Student: The target is a bacterial flavin reductase.

Target sequence: MPIDKADFRRALGHFAAAVTVVTSKLKSGEPAGITVTAFTSLSLEPPLVLICIDKRAKIHDHLEKDHFFAVNILNEDQEAVSRRFAASEGDQFREVGYTDGATGAPLIHDTVTSIECKIVDLLPGGDHTIVVGEVEGAHVREGKPLVYFRGGYASLS

Starting minibinder sequence: NNEDEKFFRGILIAHAAKAIVRLKRAGIDPKIIKYVADKLQEHIDNKDVEGFIEVLEYVEELLS

This is the structural model for those sequences.
């Protein structure tokens, strides 16, 4: 049965998501990142989040228990950053400013929020791995997040 | 387009993962968790948002 537009929009309202780049350091010390919409909160106490990482991603095999990653919630002006880290080619960080956080995870400049996490659990999720992170620190800026909604980038206003 | 489908699928995958982890942490019977996981994946694959939301509502009932 085709869904009517009102029900469809109500359903999509449940699934609008901030666009993030998940970053970490490889064993080499080289920074790596991947654009992720598969990110959500899990718990307030303890403070947990989860991400789902495609098993084919370069960063995937680096993500192990007790290692660190950051979730970089992009601002509305960072669509180009989102596209760069969604692509599998090129030097992802050459034209992207970042600073290492206290955990060593790369924190992308000018994001609305960067959340540093320690991996506390990894669960099977088919073609993705479910990565549970405990929040070590959060860096909040003023600005509006880059939002993915209804097949496109959007901003909250 | 392919980017749009990937991002939307990622959103659904995150919500499915959250439901599964919440059920596991609540000590729900593993057979029920498998049923939920399989139904969520089926709805993701079929792009059935209504069916997906219904399973999430069922998860909330299990956790209440």
């Amino acid at each position: 049965m085709p869904i009517d537009k009102a029900d469809f929009r109500r359903a999509l309202g449940h699934f609008a998501a901030a666009v993030t780049v998940v970053t970490s350091k490889l064993k080499s010390g080289e920074p790596a990142g991947i654009t992720v919409t598969a990110f959500t909160s899990l718990s307030l106490e303890p403070p947990l989040v989860l991400i789902c990482i495609d098993k084919r991603a370069k960063i995937h095999d680096h993500l192990e228990k007790d290692h660190f990653f950051a979730v970089n919630i992009l601002n509305e002006d960072q669509e180009a950053v989102s596209r760069r880290f969604a692509a599998s080619e090129g030097d992802q960080f050459r034209e992207v400013g970042y600073t290492d956080g206290a955990t060593g995870a790369p924190l992308i400049h000018d994001t609305v929020t960067s959340i540093e996490c320690k991996i506390v659990d990894l669960l099977p999720g088919g073609d993705h791995t479910i990565v549970v992170g405990e929040v070590e620190g959060a860096h909040v800026r003023e600005g509006k997040p880059l939002v993915y909604f209804r097949g496109g980038y959007a901003s909250l206003s | 387009n392919n980017e749009d489908e990937k991002f939307f699928r990622g959103i659904l995958i995150a919500h499915a993962a959250k439901a599964i982890v919440r059920l596991k942490r609540a000590g729900i019977d593993p057979k029920i968790i498998k049923y939920v996981a399989d139904k969520l994946q089926e709805h993701i694959d079929n792009k059935d948002v209504e069916g997906f939301i219904e399973v999430l509502e069922y998860v909330e009932e299990l956790l209440s």

All structures and binding outcomes here are computed predictions, not measurements.

In the first trial, would A14I likely compromise the binder's hold on the target?

Tutor: Yes, the hold is predicted to weaken, so the starting design remains the incumbent. A14, in the binder's first helix, rests against target A38. Isoleucine also reaches target F39 and T40, but the binder shifts, and its I11 loses contact with target A17. The larger side chain probably crowds a close fit.

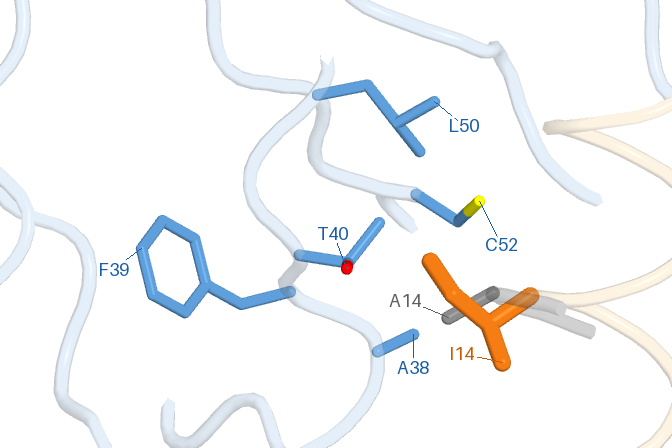
A14I, with the old side chain gray, the new one orange, and target A38, F39, T40, L50 and C52 blue. Dashes in these pictures mark polar contacts in a single prediction; the text follows the consensus of the predictions, so the two can differ.

Student: Assuming D4M+G10Q were built, would it beat the incumbent at binding?

Tutor: Most likely, by the prediction, and it becomes the incumbent. Both edits lie in the first helix. Binder D4 hydrogen-bonds to target Y148, whereas methionine spreads across Y148, G151, G152 and Y153. Binder G10 only grazes the target's T37 and A38 loop, whereas glutamine's amide hydrogen-bonds to its backbone and to the T37 side chain. Either edit could supply the gain.

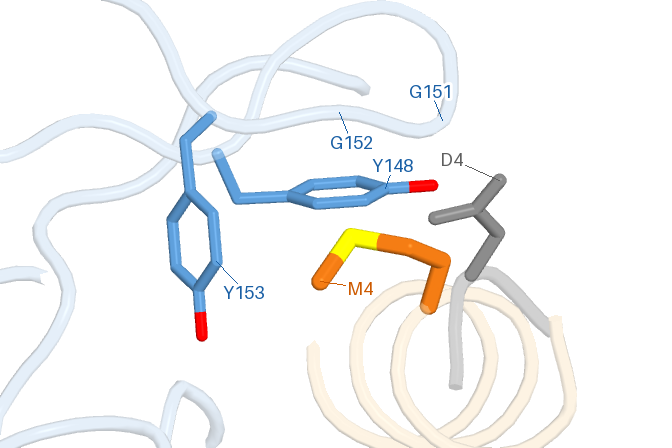
D4M beside target Y148, G151, G152 and Y153.

Student: What does F8L+E50L do to complex formation?

Tutor: Complex formation is predicted to be strongly disfavored. Binder F8 lies against target F15 and Y148, while leucine keeps only Y148. Binder position 50, in the third helix, has no lasting contact either way. Losing the aromatic ring is a plausible cause, though an exposed leucine at 50 could also hurt.

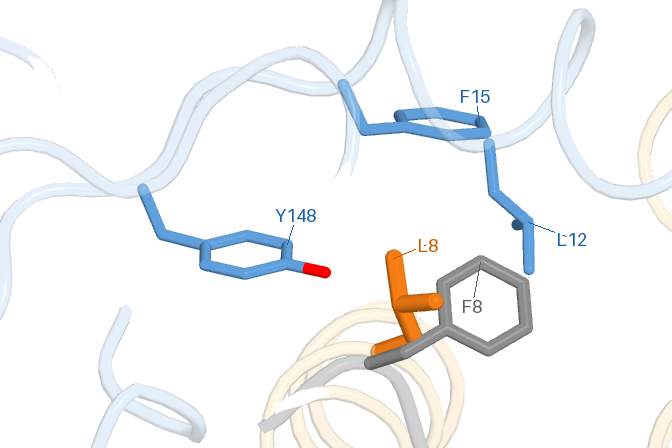
F8L with target L12, F15 and Y148.

Student: Compared with the incumbent, does F7W+R25N improve binding?

Tutor: No, predicted binding declines. Binder F7 nestles among target T35, T37, Y148 and Y153. Tryptophan reaches target A86 but gives up Y153, and binder M4 loses target G152 and Y153, suggesting that the bigger ring fits poorly. R25N also removes a faint touch on target S43 and L48, so the blame may be shared.

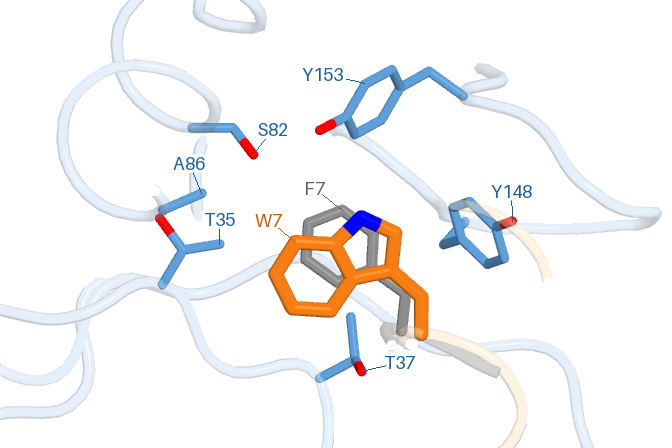
F7W among target T35, T37, S82, A86, Y148 and Y153.

Student: Does I53V outperform the incumbent?

Tutor: No, they are predicted to bind alike, so I53 stays. In the incumbent, this third-helix residue has no persistent target contact. The smaller valine meets the target's F8, apparently to little effect.

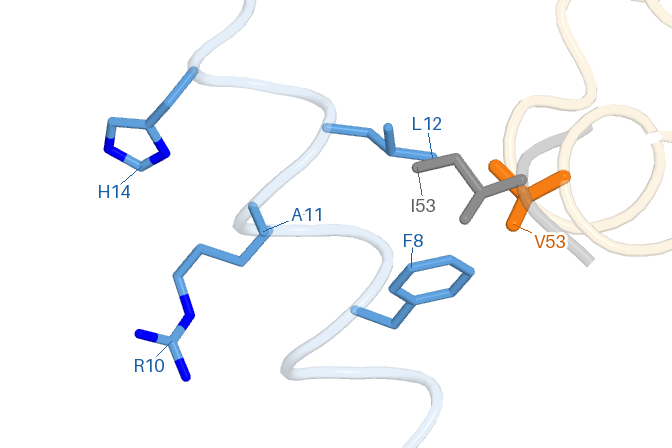
I53V near target F8, R10, A11, L12 and H14.

Student: Would F7M+R25V loosen the binder's hold?

Tutor: Yes, a looser hold is expected. Methionine preserves the backbone hydrogen bond to target T37 and still meets Y148 and Y153, but loses T35. A flexible chain may fill this site less well than a flat ring. R25V again takes away the light contact with target S43 and L48, so neither edit is isolated.

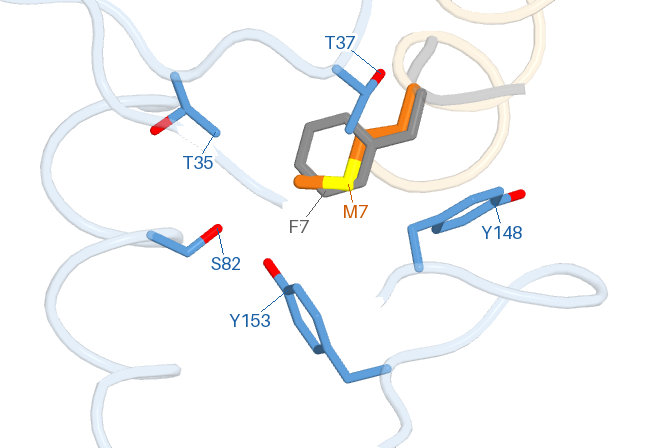
F7M with target T35, T37, S82, Y148 and Y153.

Student: If Q10R+I11L+A14L+K18L were built, would it beat the incumbent?

Tutor: Probably not; it is predicted to fall far short. Arginine forfeits binder Q10's hydrogen bonds to target T37 and A38, and K18L removes the bond to the backbone of target S41. I11L trades target F15, A17 and Y148 for L12, while A14L adds bulk against target T40. The binder shifts, plausibly through both crowding and lost polar anchors.

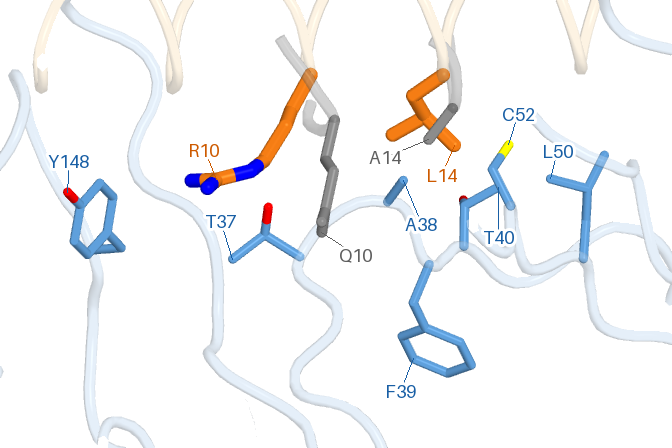
A14L and Q10R with target T37, A38, F39, T40 and Y148.

Student: Predict the effect of M4W+I11W+K18Q+E50W on complex formation.

Tutor: It is predicted to be heavily disfavored. No reliable bound arrangement emerges, so the new contacts are unknown. In the incumbent, binder M4 and I11 both sit against target Y148, and tryptophans may be too large there, but the other edits could contribute.

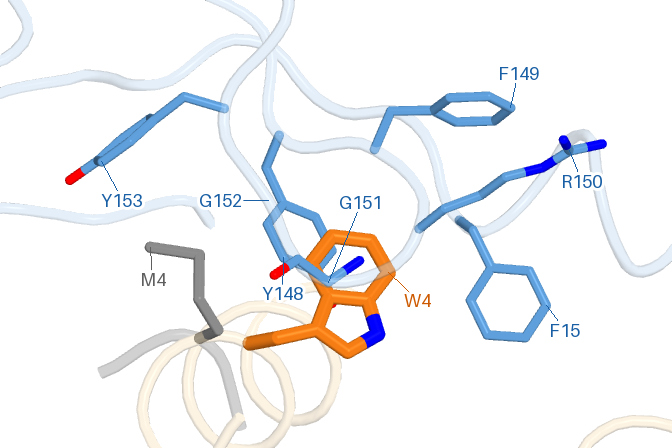
M4W, laid onto the earlier design's pose, with target F15 and Y148 through Y153.

Student: Does I11L+K18W+R22F+E57D bind better than the incumbent?

Tutor: No, computed binding drops sharply, and the binder cannot be placed with confidence. The edits alter binder I11, which meets target F15, A17 and Y148, and binder K18, which bonds to the target's S41 backbone. These seem likelier culprits than binder R22, which only skims target L42, or binder E57, which has no steady partner.

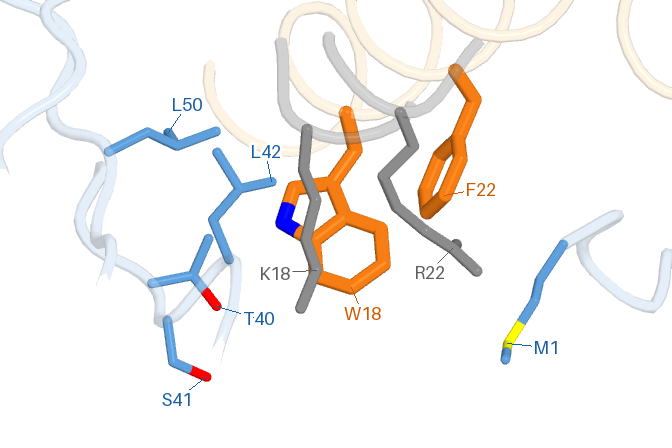
K18W and R22F with target M1, T40, S41, L42 and L50.

Student: Is F7L+K18Q+E50F+I53Q a stronger performer than the incumbent?

Tutor: No, it is predicted to underperform. Leucine at binder position 7 loses target T35, as methionine does, while binder Q18 preserves the bond to target S41. Binder F50 gains target I3, F8 and A11, and binder Q53 hydrogen-bonds to target H14. These additions may fail to make up for the missing F7 ring.

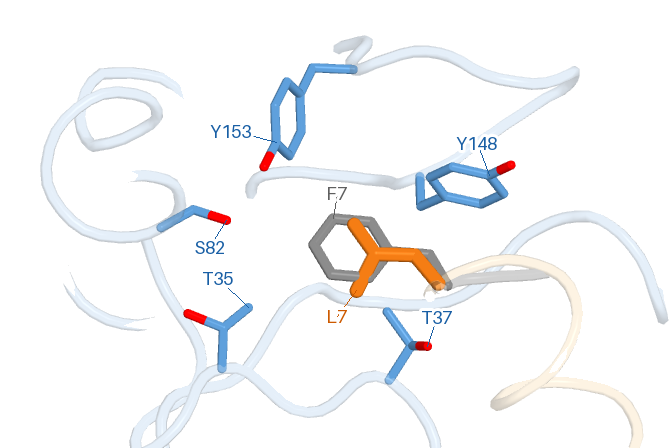
F7L among target T35, T37, S82, Y148 and Y153.

Student: Would A14T+I20R+V49I+V59A compromise the hold on the target?

Tutor: Unlikely; the hold is predicted to tighten, making this the incumbent. Binder T14 extends from target A38 to F39 and T40. Being smaller and more polar than isoleucine, threonine may fit there without crowding. Unlike I20, binder R20 reaches target L123 and I130 and hydrogen-bonds to the P124 backbone. In the third helix, binder I49 picks up target F15, while position 59 remains without a steady contact. No single edit can take the credit.

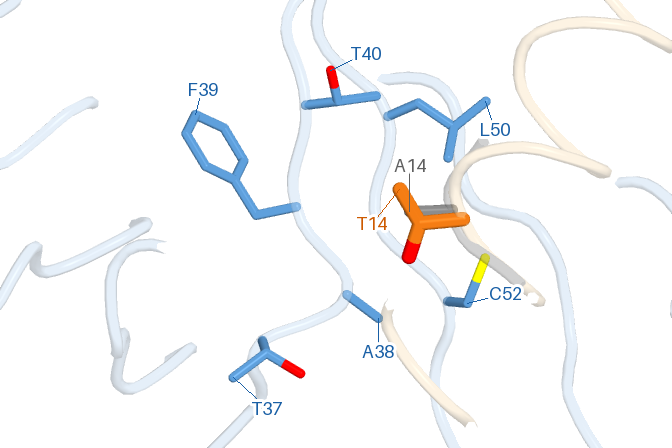
A14T beside target T37, A38, F39, T40, L50 and C52.

Student: Supposing R9A+Q10N+I13N+K24D were made, would it beat the incumbent?

Tutor: Probably not; predicted binding is far weaker, with no dependable pose. The edits remove the positive charges that pair binder R9 with target D127 and binder K24 with target D121. They also shorten binder Q10 and put a polar group where binder I13 meets target C52 and H128. Any of these could matter.

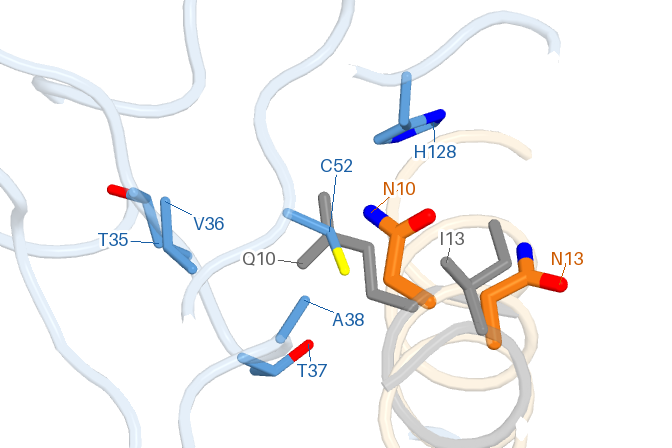
Q10N and I13N with target T35, V36, T37, A38, C52 and H128.

Student: How does K24I affect complex formation?

Tutor: Complex formation is predicted to be favored, and the edit joins the incumbent. Binder K24, late in the first helix, forms a salt bridge with target D121, whereas isoleucine merely brushes target L123. The contacts do not explain the gain, although exposed salt bridges often contribute little because water competes for both charges.

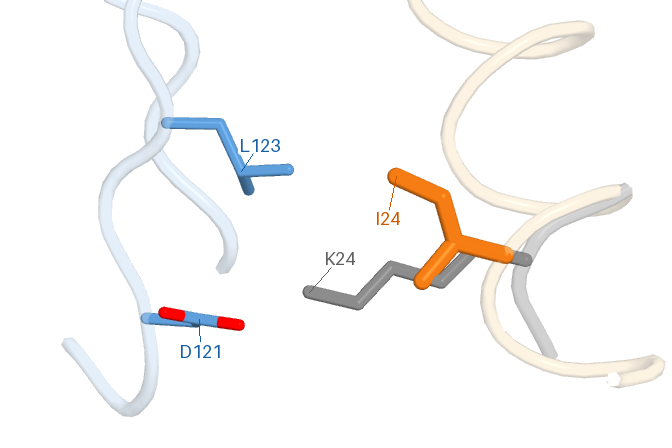
K24I near target D121 and L123.

Student: Set against the incumbent, does Q10M+I53T improve binding?

Tutor: No, modelled binding declines. Methionine lies along target V36, T37 and A38 but cannot reproduce glutamine's hydrogen bonds to T37, suggesting that this loop needs a polar partner. I53T also exchanges contact with target R10 for a glancing touch on target H14 and F15, which may add to the loss.

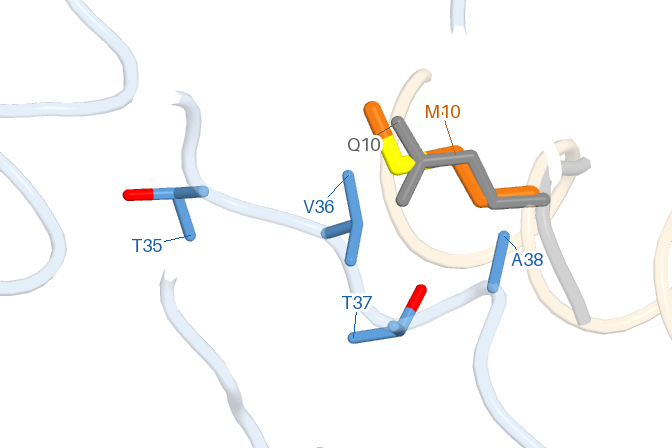
Q10M beside target T35, V36, T37 and A38.

Student: Does Q10T+T14F+R22F+E57W outperform the incumbent?

Tutor: No, it is predicted to do far worse, and its placement is uncertain. Threonine may be too short to replace binder Q10 at target T37, and phenylalanine at binder position 14 probably crowds target A38 and T40. E57W also removes the charge that now pairs with target R10.

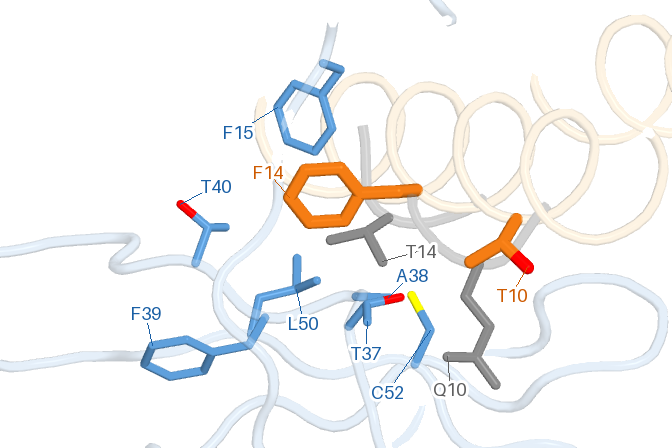
T14F and Q10T with target F15, T37, A38, F39 and T40.

Student: Would H15Q weaken the binder's hold?

Tutor: Unlikely; the predicted hold stays about the same, and the incumbent keeps H15. This first-helix histidine leans on target H14, while glutamine finds no lasting partner, so that contact appears dispensable.

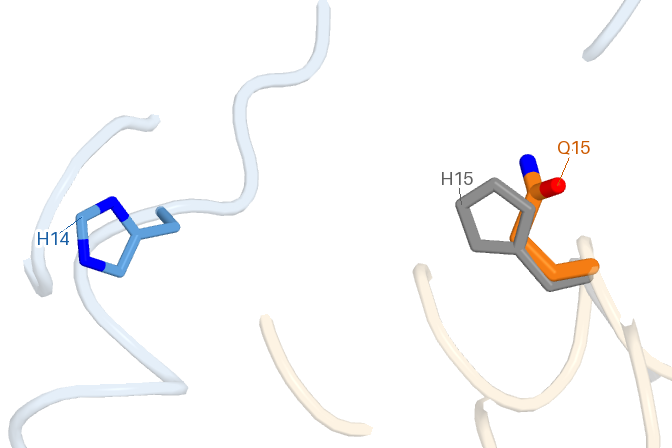
H15Q next to target H14.

Student: If built, would F7G+R9G+Q10E+E50A beat the incumbent?

Tutor: Probably not; it is expected to fall far behind. The glycines strip away binder F7's packing against target T35, T37, Y148 and Y153 and binder R9's salt bridge to target D127, and may destabilize the helix. Binder E10 bonds to the backbone of target T37 but no longer to its side chain. E50A removes a like charge near target D7, but any benefit is outweighed.

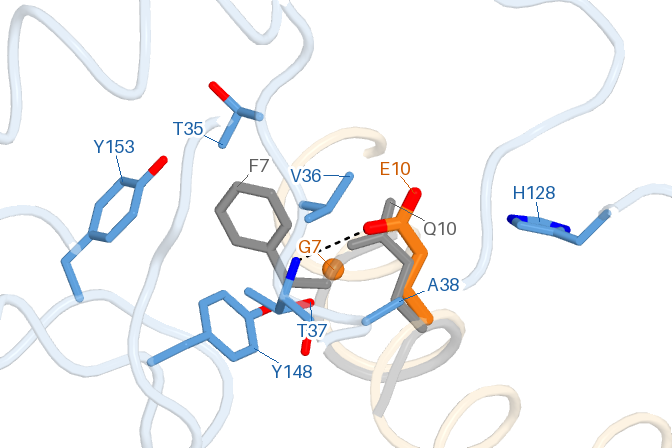
Q10E and F7G with target T35, T37, A38, H128, Y148 and Y153.

Student: Which design is best overall?

Tutor: The one carrying D4M+G10Q+A14T+I20R+K24I+V49I+V59A. It is predicted to bind far better than the start, with a confidently modelled interface.

Final sequence: NNEMEKFFRQILITHAAKARVRLIRAGIDPKIIKYVADKLQEHIDNKDIEGFIEVLEYAEELLS

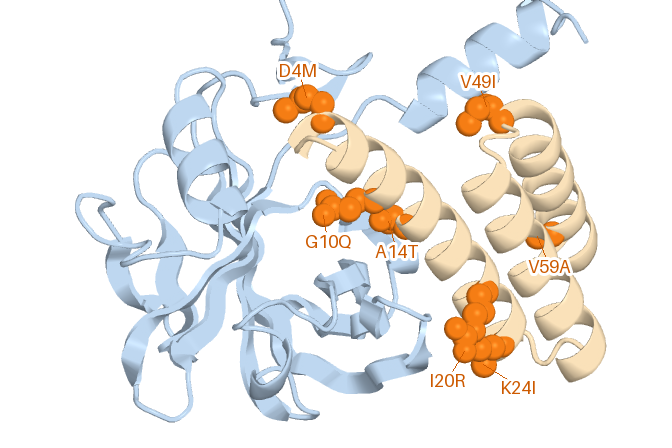
The final complex, with the target pale blue, the binder pale orange, and side chains that differ from the start as orange spheres.

Student: What does this target want from a binder?

Tutor: The predictions favor an interface carried by the first helix. Around target Y148, Y153 and F15, they favor hydrophobic binder residues: methionine at 4, phenylalanines at 7 and 8, and isoleucine at 11. Further along, binder I13, A17 and V21 cover target C52, L50, I130 and L42.

Polar anchors accompany that packing. Binder Q10 bonds to target T37, binder R9 pairs with target D127, and binder K18 and R20 reach the target backbone at S41 and P124. Binder position 14 appears to suit a small residue, alanine or threonine, and at 24 isoleucine is preferred to lysine. Positions 15 and 53 tolerate the single edits tried.

The predictions argue against bulk at binder position 14, against replacing F7, F8, Q10 or I11, and against adding several large aromatics at once, though most of that evidence comes from combined edits.